Engineer: The target is a possible septum site-determining protein from Paulinella: MSELPIGFIVVSSHNWTLTRFSIQVLLRKLDSRGMKVEVWESKRPEVRMIVSSLGILAKGEDREQSDMKNQTVLDSVREEIIIHRGTLRSGDTLVAPGTILLLGDVNPGAIISSVGDVMIWGKLRGIAHAGCLGNQKARIVAMHLRPLQLRIAQIVARVPDDKPGMGLAEEAQIFEGNIRITLAYPGWSNRT

The starting minibinder is: NDDEDAELELIIIRDGNVIARKIIPLNQKDQAIQRQIMEAASTLTDDQIVKLFLFIVPVLGERKRRGAKRATVTVVVDDDSEDPDAIDLSYSLQ

Predicted structure:
């Protein structure tokens, strides 16, 4: 029974820091699945203000009730997979509601952004943003990681101009409040 | 040339049967390697394909670091699993 429910739901975003853009992306995705948000619960007043401005009832959060119901819905949206074939060129922006696998490059001036993980089979030279709704466990992986900027949730990193490249796949994760880049290892993505 | 003779062997097993086995030379452009993986994985769901690619990427890195000539990646799919996207992934280097 892994299908998302159809009908009215309560969404809880807990302490997630969300922008107006991120909330609108999630609302469009939920609507495309026939789910109408009846109440949006958040511990963050700024999120409640944005949600209210969109015409949705916003409340503070009852942790126990909200965790059980909302976590399953949000996890299902985050687990949607987008496979994009092709290179993103200057001026291109790809935004997805779930994990992205890009079979191609991200050139300078291009942006790839995802609610979930970002995986690039190719050269990342532009900007990548994983976990754009606030998921600090999101990861960015590229075959050749040479970005202009990395962003995971709200954390931003710049990459030095002279970083030597050895042609090995690398991943970026948040570690102790900062983005840490390491070599990718085979056990990284096993979800079973 | 580190990739001159290197290969990726991809084996897909579904319900105990080998349904795909492909040897993919690594001295090709990424697009050709990607296309061959996608062809061999044509029966997998999009979720399973992403899991496979996320596994293959670091395996190929480890192959290169060790100087191995072949990486074998095996995908096991059990259609009776409660999770329809569940797969088991393993690898070996030679």
């Amino acid at each position: 029974m892994s299908e998302l429910p159809i009908g009215f739901i309560v969404v809880s975003s807990h302490n997630w820091t969300l922008t107006r853009f991120s909330i609108q992306v999630l609302l469009r995705k939920l609507d495309s699945r026939g789910m109408k948000v009846e109440v949006w619960e958040s511990k963050r007043p700024e999120v409640r203000m944005i949600v209210s401005s969109l015409g949705i009832l916003a409340k503070g959060e009852d942790r126990e009730q909200s965790d059980m119901k909302n976590q399953t819905v949000l996890d299902s949206v985050r687990e949607e997979i987008i496979i994009h074939r092709g290179t993103l060129r200057s001026g291109d922006t790809l935004v997805a509601p779930g994990t992205i696998l890009l079979l191609g490059d991200v050139n300078p001036g291009a942006i790839i952004s995802s609610v979930g993980d970002v995986m690039i089979w190719g050269k990342l030279r532009g900007i990548a943003h994983a976990g754009c709704l606030g998921n600090q466990k999101a990861r960015i992986v590229a075959m050749h990681l040479r970005p202009l900027q990395l962003r995971i949730a709200q954390i931003v990193a710049r990459v030095p101009d002279d970083k030597p490249g050895m042609g090995l796949a690398e991943e970026a994760q948040i570690f102790e409040g900062n983005i840490r880049i390491t070599l990718a290892y085979p056990g990284w993505s096993n979800r079973t | 040339n580190d990739d001159e003779d290197a290969e990726l062997e991809l084996i897909i097993i579904r319900d105990g049967n080998v349904i795909a086995r492909k040897i993919i030379p690594l001295n090709q452009k990424d697009q050709a390697i990607q296309r061959q993986i996608m062809e061999a994985a044509s029966t997998l769901t999009d979720d399973q394909i992403v899991k496979l690619f996320l596994f293959i990427v670091p395996v190929l890195g480890e192959r290169k670091r060790r100087g191995a000539k072949r990486a074998t990646v095996t995908v096991v799919v059990d259609d009776d699993s409660e999770d329809p996207d569940a797969i088991d992934l393993s690898y070996s280097l030679q």

Analyst: All structures and binding effects here come from computation, not measurement.

Engineer: Is changing the binder's isoleucine 56 to tyrosine harmful or helpful?

Analyst: Neither, the predictions suggest. Both side chains rest against target Trp121 from the binder's second helix. The pose shifts, exchanging some contacts for others, and the starting design remains the current lead.

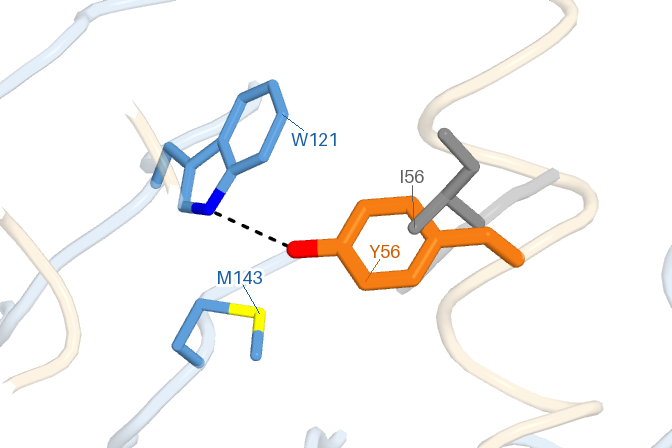
Isoleucine 56 to tyrosine beside target Trp121 and Met143, with the old side chain gray, the new one orange and target residues blue. Throughout, dashed lines are the polar contacts of just the one model drawn; the text counts only contacts that most of the models share.

Engineer: Would isoleucine 56 to leucine hurt the binder's grip?

Analyst: No, predicted binding holds steady. Leucine has no lasting contact with target Trp121, so that particular contact seems dispensable.

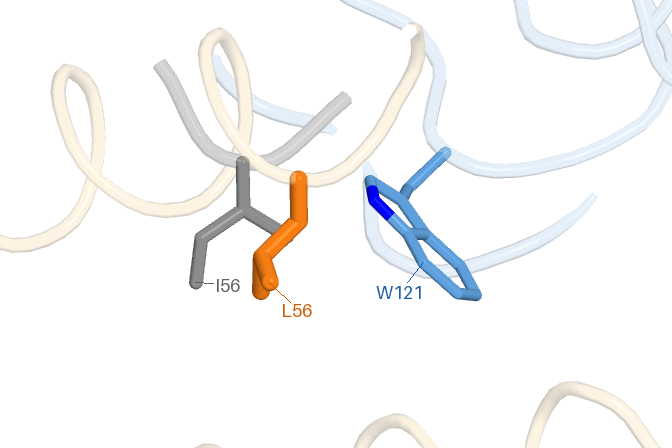
Isoleucine 56 to leucine, with target Trp121.

Engineer: Does aspartate 30 to leucine, together with aspartate 46 to glutamate, gain or lose affinity?

Analyst: Neither; modelled affinity is conserved. In the first helix, Leu30 trades packing on target Trp121 for a backbone hydrogen bond to it and contacts with Gly122 and Met143. In the second, the longer Glu46 keeps target Ile83 and adds a salt bridge to Arg85. Losses elsewhere, including binder Gln34's hydrogen bond, may offset these gains.

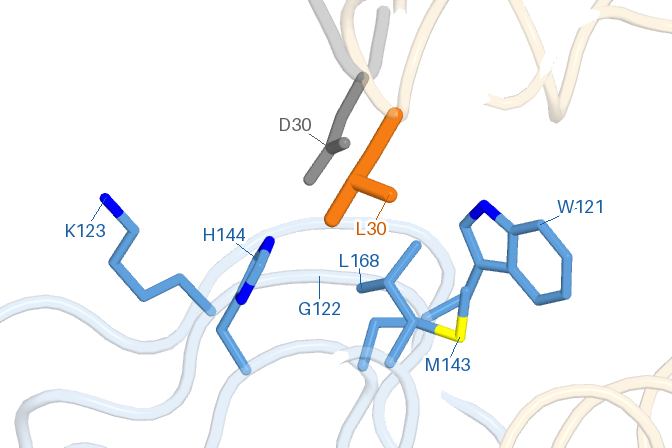
Aspartate 30 to leucine, with target Trp121, Gly122 and Met143.

Engineer: Is binding diminished by arginine 65 to methionine?

Analyst: No, it is predicted to be undiminished. This second-helix position keeps touching target Leu168 but lets go of Leu183, and its positive charge appears unnecessary.

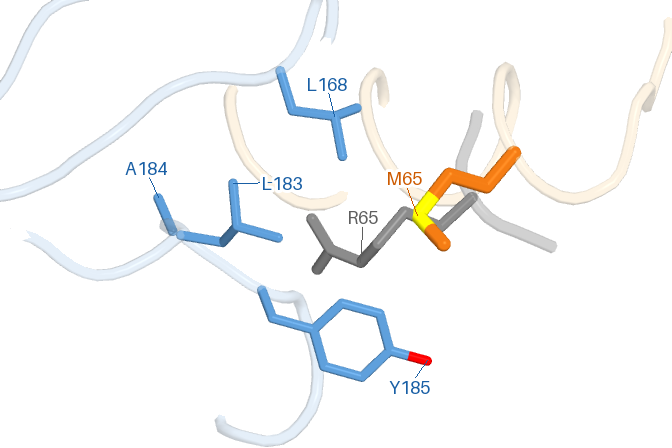
Arginine 65 to methionine, with target Leu168 and Leu183.

Engineer: With leucine 60 to methionine, would the complex be more or less stable?

Analyst: About equally stable in the model. Either hydrophobic side chain lies against the ring of target Trp121.

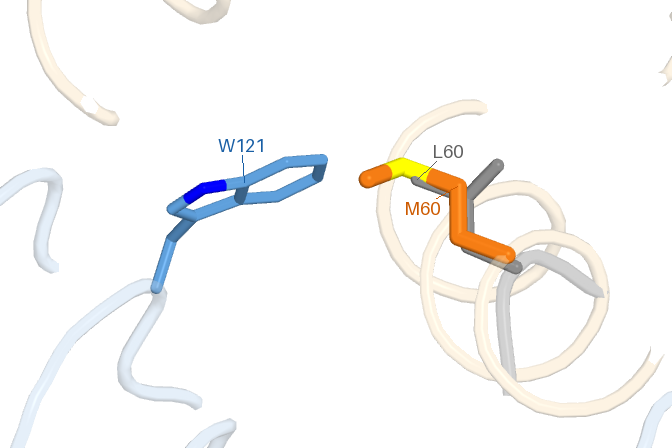
Leucine 60 to methionine, with target Trp121.

Engineer: Is aspartate 46 to arginine harmful or helpful?

Analyst: Neither, by the predictions. Aspartate leans on target Ile83, while arginine only grazes Ile81, Ile82 and Ile83. Neither forms a salt bridge, which may be why reversing the charge matters little.

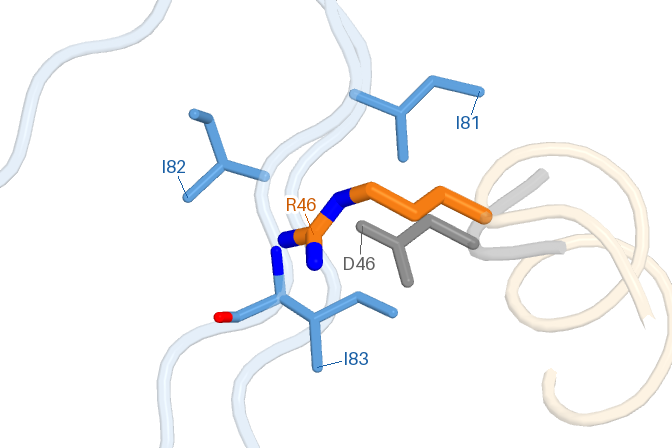
Aspartate 46 to arginine, with target Ile81, Ile82 and Ile83.

Engineer: Would isoleucine 33 to tryptophan hurt the grip?

Analyst: Yes, it is expected to weaken binding. Ile33, in the first helix, sits against target Trp121. A bulky double ring might crowd that spot, but the variant cannot be placed reliably, so the cause is uncertain.

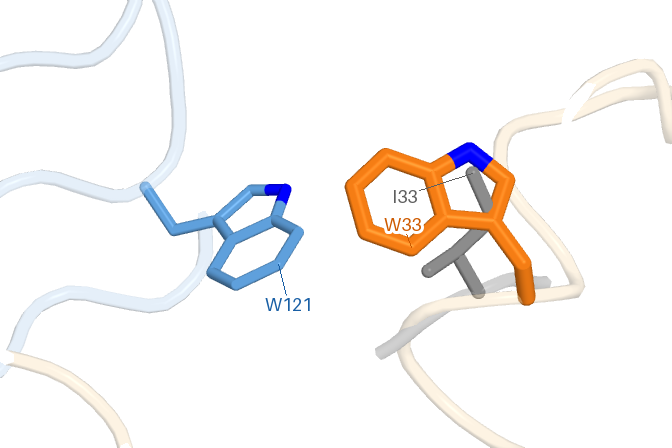
Isoleucine 33 to tryptophan, overlaid on the earlier design's pose, with target Trp121.

Engineer: Explain whether aspartate 88 to glutamate gains or loses affinity.

Analyst: Neither; computed affinity is conserved. In the binder's fourth strand, neither residue makes sustained contact with the target. The current lead is still the starting design.

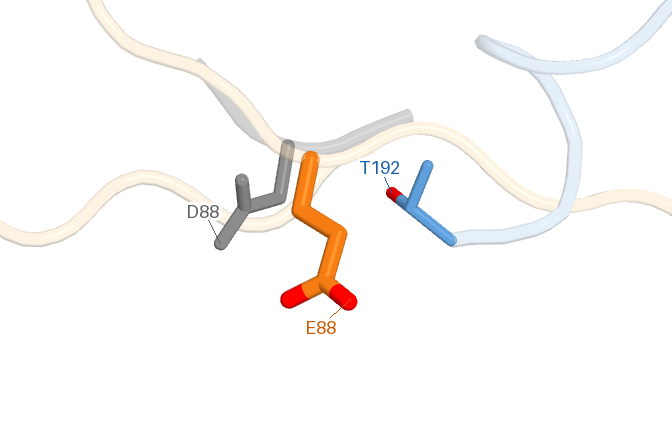
Aspartate 88 to glutamate, with target Thr192.

Engineer: Is binding diminished by glutamine 34 to glycine?

Analyst: No; it is predicted to be greatly enhanced. Gln34 touches target Leu103 and Trp121 and hydrogen-bonds to the latter's backbone, whereas glycine hardly reaches either. However, binder Asp30 gains a backbone hydrogen bond to target Trp121 and contact with Gly122, and binder Gln31 hydrogen-bonds to target Thr87. Removing the side chain may let the first helix settle more favorably. This becomes the current lead.

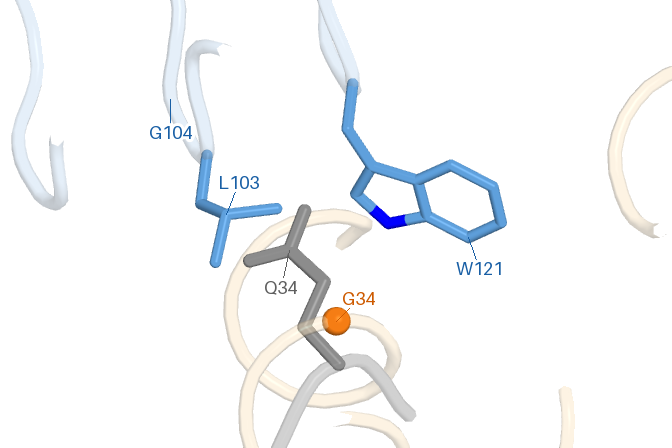
Glutamine 34 to glycine, with target Leu103, Gly104 and Trp121.

Engineer: If glycine 61 to asparagine went in, would the complex be more or less stable?

Analyst: Far more stable, as modelled. From the second helix, glycine just brushes target Leu168. Asparagine nestles against Leu168 and Ala169 and hydrogen-bonds to the target backbone at Ala169 and Ala184. Its short amide can both donate and accept hydrogen bonds, which probably suits this exposed backbone. The replacement joins Gly34 in the current lead.

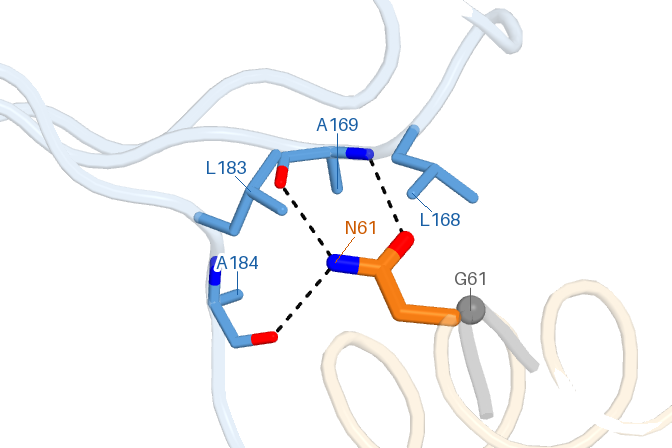
Glycine 61 to asparagine, with target Leu168, Ala169 and Ala184.

Engineer: Is isoleucine 33 to aspartate harmful or helpful?

Analyst: Harmful, the predictions say. Both residues only skim target Trp121, but their neighbors rearrange: binder Asp30 loses its hold on target Trp121 and Gly122, and binder Lys29 approaches the like charge of target Lys123. These effects may outweigh the new contacts nearby. Isoleucine stays.

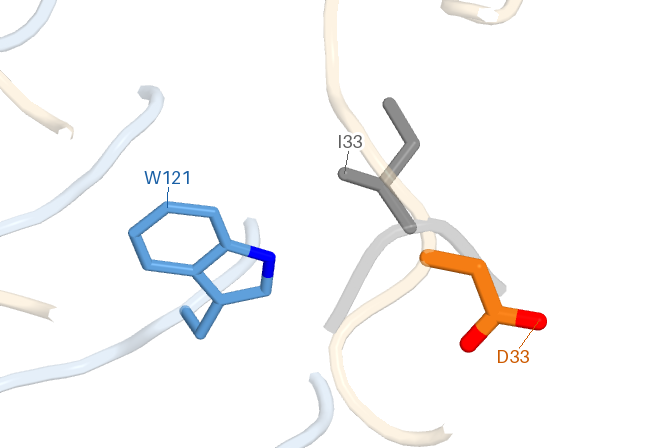
Isoleucine 33 to aspartate, with target Trp121.

Engineer: Would valine 57 to methionine, plus proline 58 to glutamine, hurt the grip?

Analyst: No, the pair is predicted to improve it. Met57 keeps target Trp121, Val141 and Met143, exchanging Met119 for Ala169. Gln58 retains proline's contacts with target Ala184, Tyr185 and Pro186 and adds a hydrogen bond to Tyr185's backbone. Removing proline could also steady the second helix, but this step cannot separate the two replacements. Both enter the current lead.

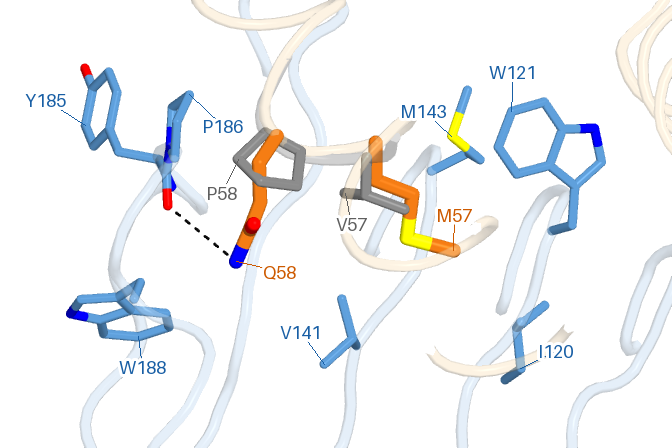
Valine 57 to methionine and proline 58 to glutamine, with target Trp121, Val141, Met143, Tyr185 and Pro186.

Engineer: Does asparagine 61 to tyrosine gain or lose affinity against that lead?

Analyst: It loses a great deal of predicted affinity. The ring touches target Leu168 and Leu183, but the hydrogen bonds to Ala169 and Ala184 vanish, as does binder Lys64's bond to target Gly167. Bulk seems a poor substitute for backbone bonding here, and Asn61 stays.

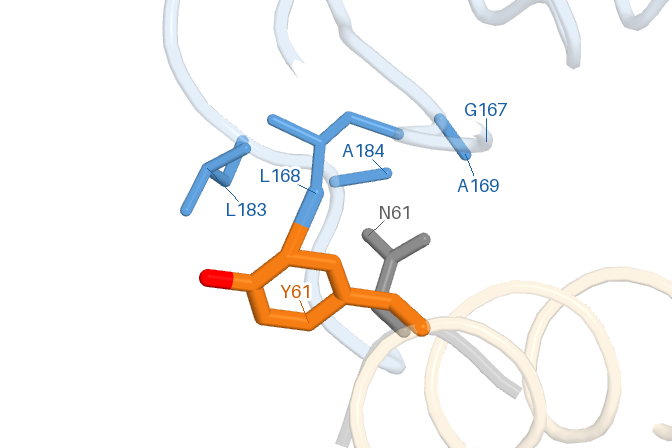
Asparagine 61 to tyrosine, with target Leu168, Ala169, Leu183 and Ala184.

Engineer: Is binding diminished by aspartate 30 to leucine alone, in the current lead?

Analyst: No, modelled binding is undiminished. Leucine gives up target Gly122 and a hydrogen bond to His144, but packs against Trp121 and still meets Met143. The backbone hydrogen bond to Trp121 survives, perhaps explaining the tolerance. The lead keeps aspartate.

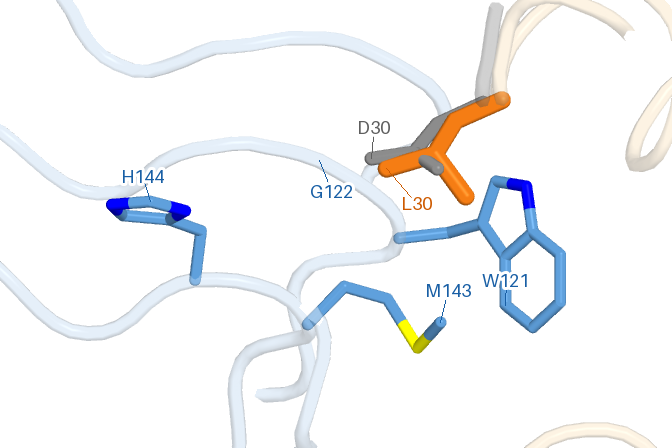
Aspartate 30 to leucine, with target Trp121, Gly122, Met143 and His144.

Engineer: Would lysine 64 to valine make the complex more or less stable?

Analyst: About equally stable, by prediction. Valine loses the hydrogen bond to target Gly167's backbone but preserves the second helix's contact with Leu168, so that bond seems to add little. Lysine stays.

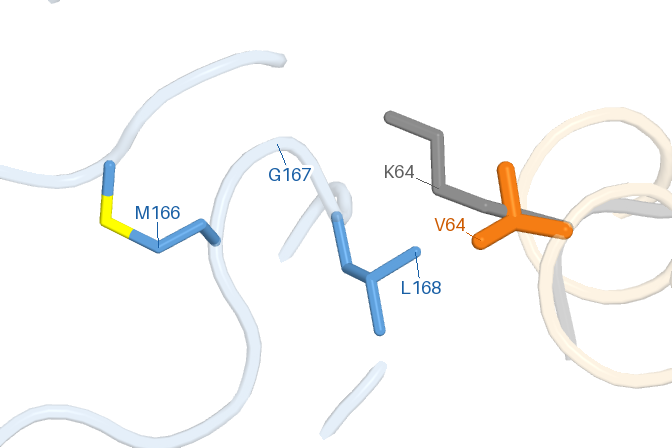
Lysine 64 to valine, with target Gly167 and Leu168.

Engineer: Is glutamine 31 to tyrosine, with valine 50 to isoleucine, harmful or helpful?

Analyst: Neither, in the model. Tyr31 meets target Leu103, giving up Gly104 and the hydrogen bond to Thr87. In the second helix, Ile50 keeps target Leu101 and Met119 and adds Ile81 and Thr99. Gains and losses may cancel, and neither replacement is kept.

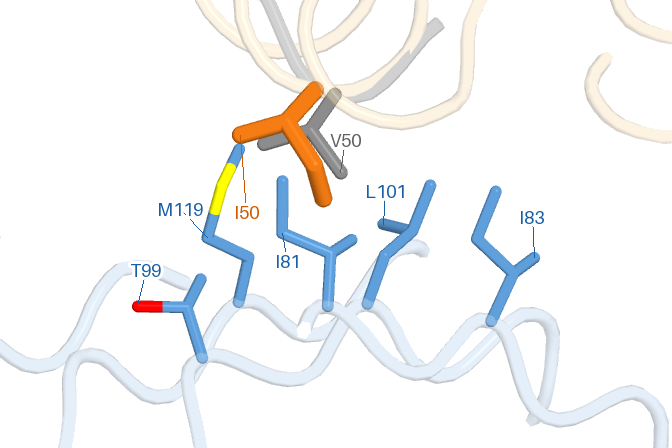
Valine 50 to isoleucine, with target Ile81, Thr99, Leu101 and Met119.

Engineer: Would asparagine 61 to phenylalanine, with tyrosine 91 to tryptophan, hurt the grip?

Analyst: Yes, predicted binding weakens. Phe61 spreads over target Leu168, Leu183, Ala184 and Tyr185 but cannot make asparagine's hydrogen bonds. In the fourth strand, Trp91 touches target Pro186 as tyrosine does. The earlier tyrosine at 61 points to the lost bonds, though this step isolates neither replacement. Both are dropped.

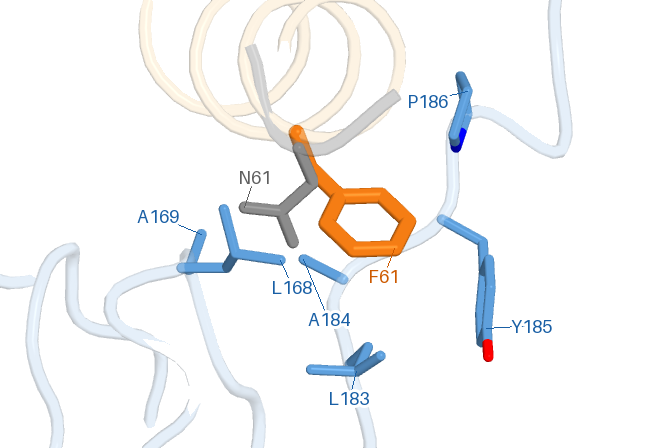
Asparagine 61 to phenylalanine, with target Leu168, Leu183, Ala184 and Tyr185.

Engineer: Explain whether valine 50 to leucine gains or loses affinity.

Analyst: Neither; expected affinity is conserved. Leucine keeps target Met119 and trades Leu101 for Ile81 and Thr99. This largely hydrophobic strand surface seems to accept several branched side chains, and valine stays.

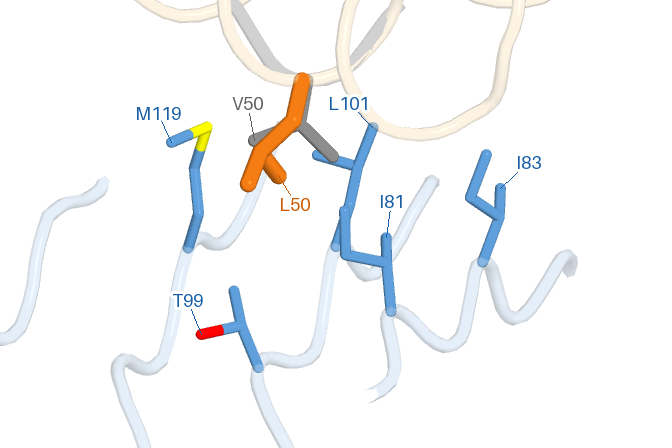
Valine 50 to leucine, with target Ile81, Thr99, Leu101 and Met119.

Engineer: Which design ranks best overall?

Analyst: The one combining glutamine 34 to glycine, valine 57 to methionine, proline 58 to glutamine and glycine 61 to asparagine. It is predicted to bind far better than the start: NDDEDAELELIIIRDGNVIARKIIPLNQKDQAIGRQIMEAASTLTDDQIVKLFLFIMQVLNERKRRGAKRATVTVVVDDDSEDPDAIDLSYSLQ

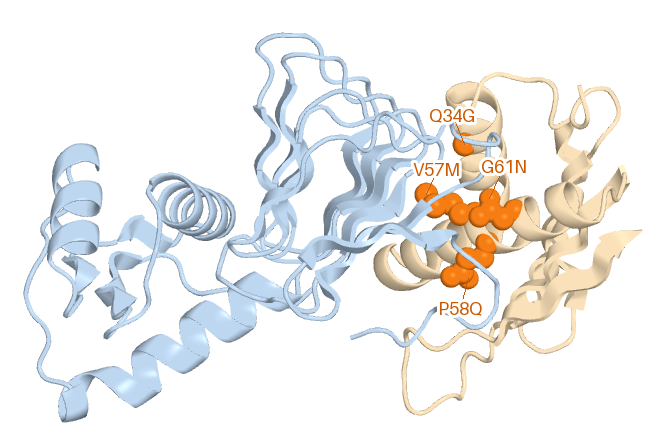
The whole final complex, with the target pale blue, the binder pale orange and side chains that differ from the start as orange spheres.

Engineer: What does this target want from a binder?

Analyst: The predictions favor hydrophobic packing flanked by hydrogen bonds to the target's backbone. Binder Ile33, Ile37, Phe53, Ile56 and Met57 gather around target Trp121, while binder Met38, Ile49, Val50 and Leu54 cover neighboring strands. Glycine is favored over glutamine at binder position 34, and asparagine at 61, where it bonds to target Ala169 and Ala184. Binder Met57 and Gln58 are favored as a pair, with the glutamine bonding to target Tyr185.

Binder positions 30, 46, 50, 56, 60, 64 and 65 tolerate the replacements tried, and extra contacts alone promise no gain. The predictions argue against aromatic rings at 61, and against tryptophan or aspartate at 33.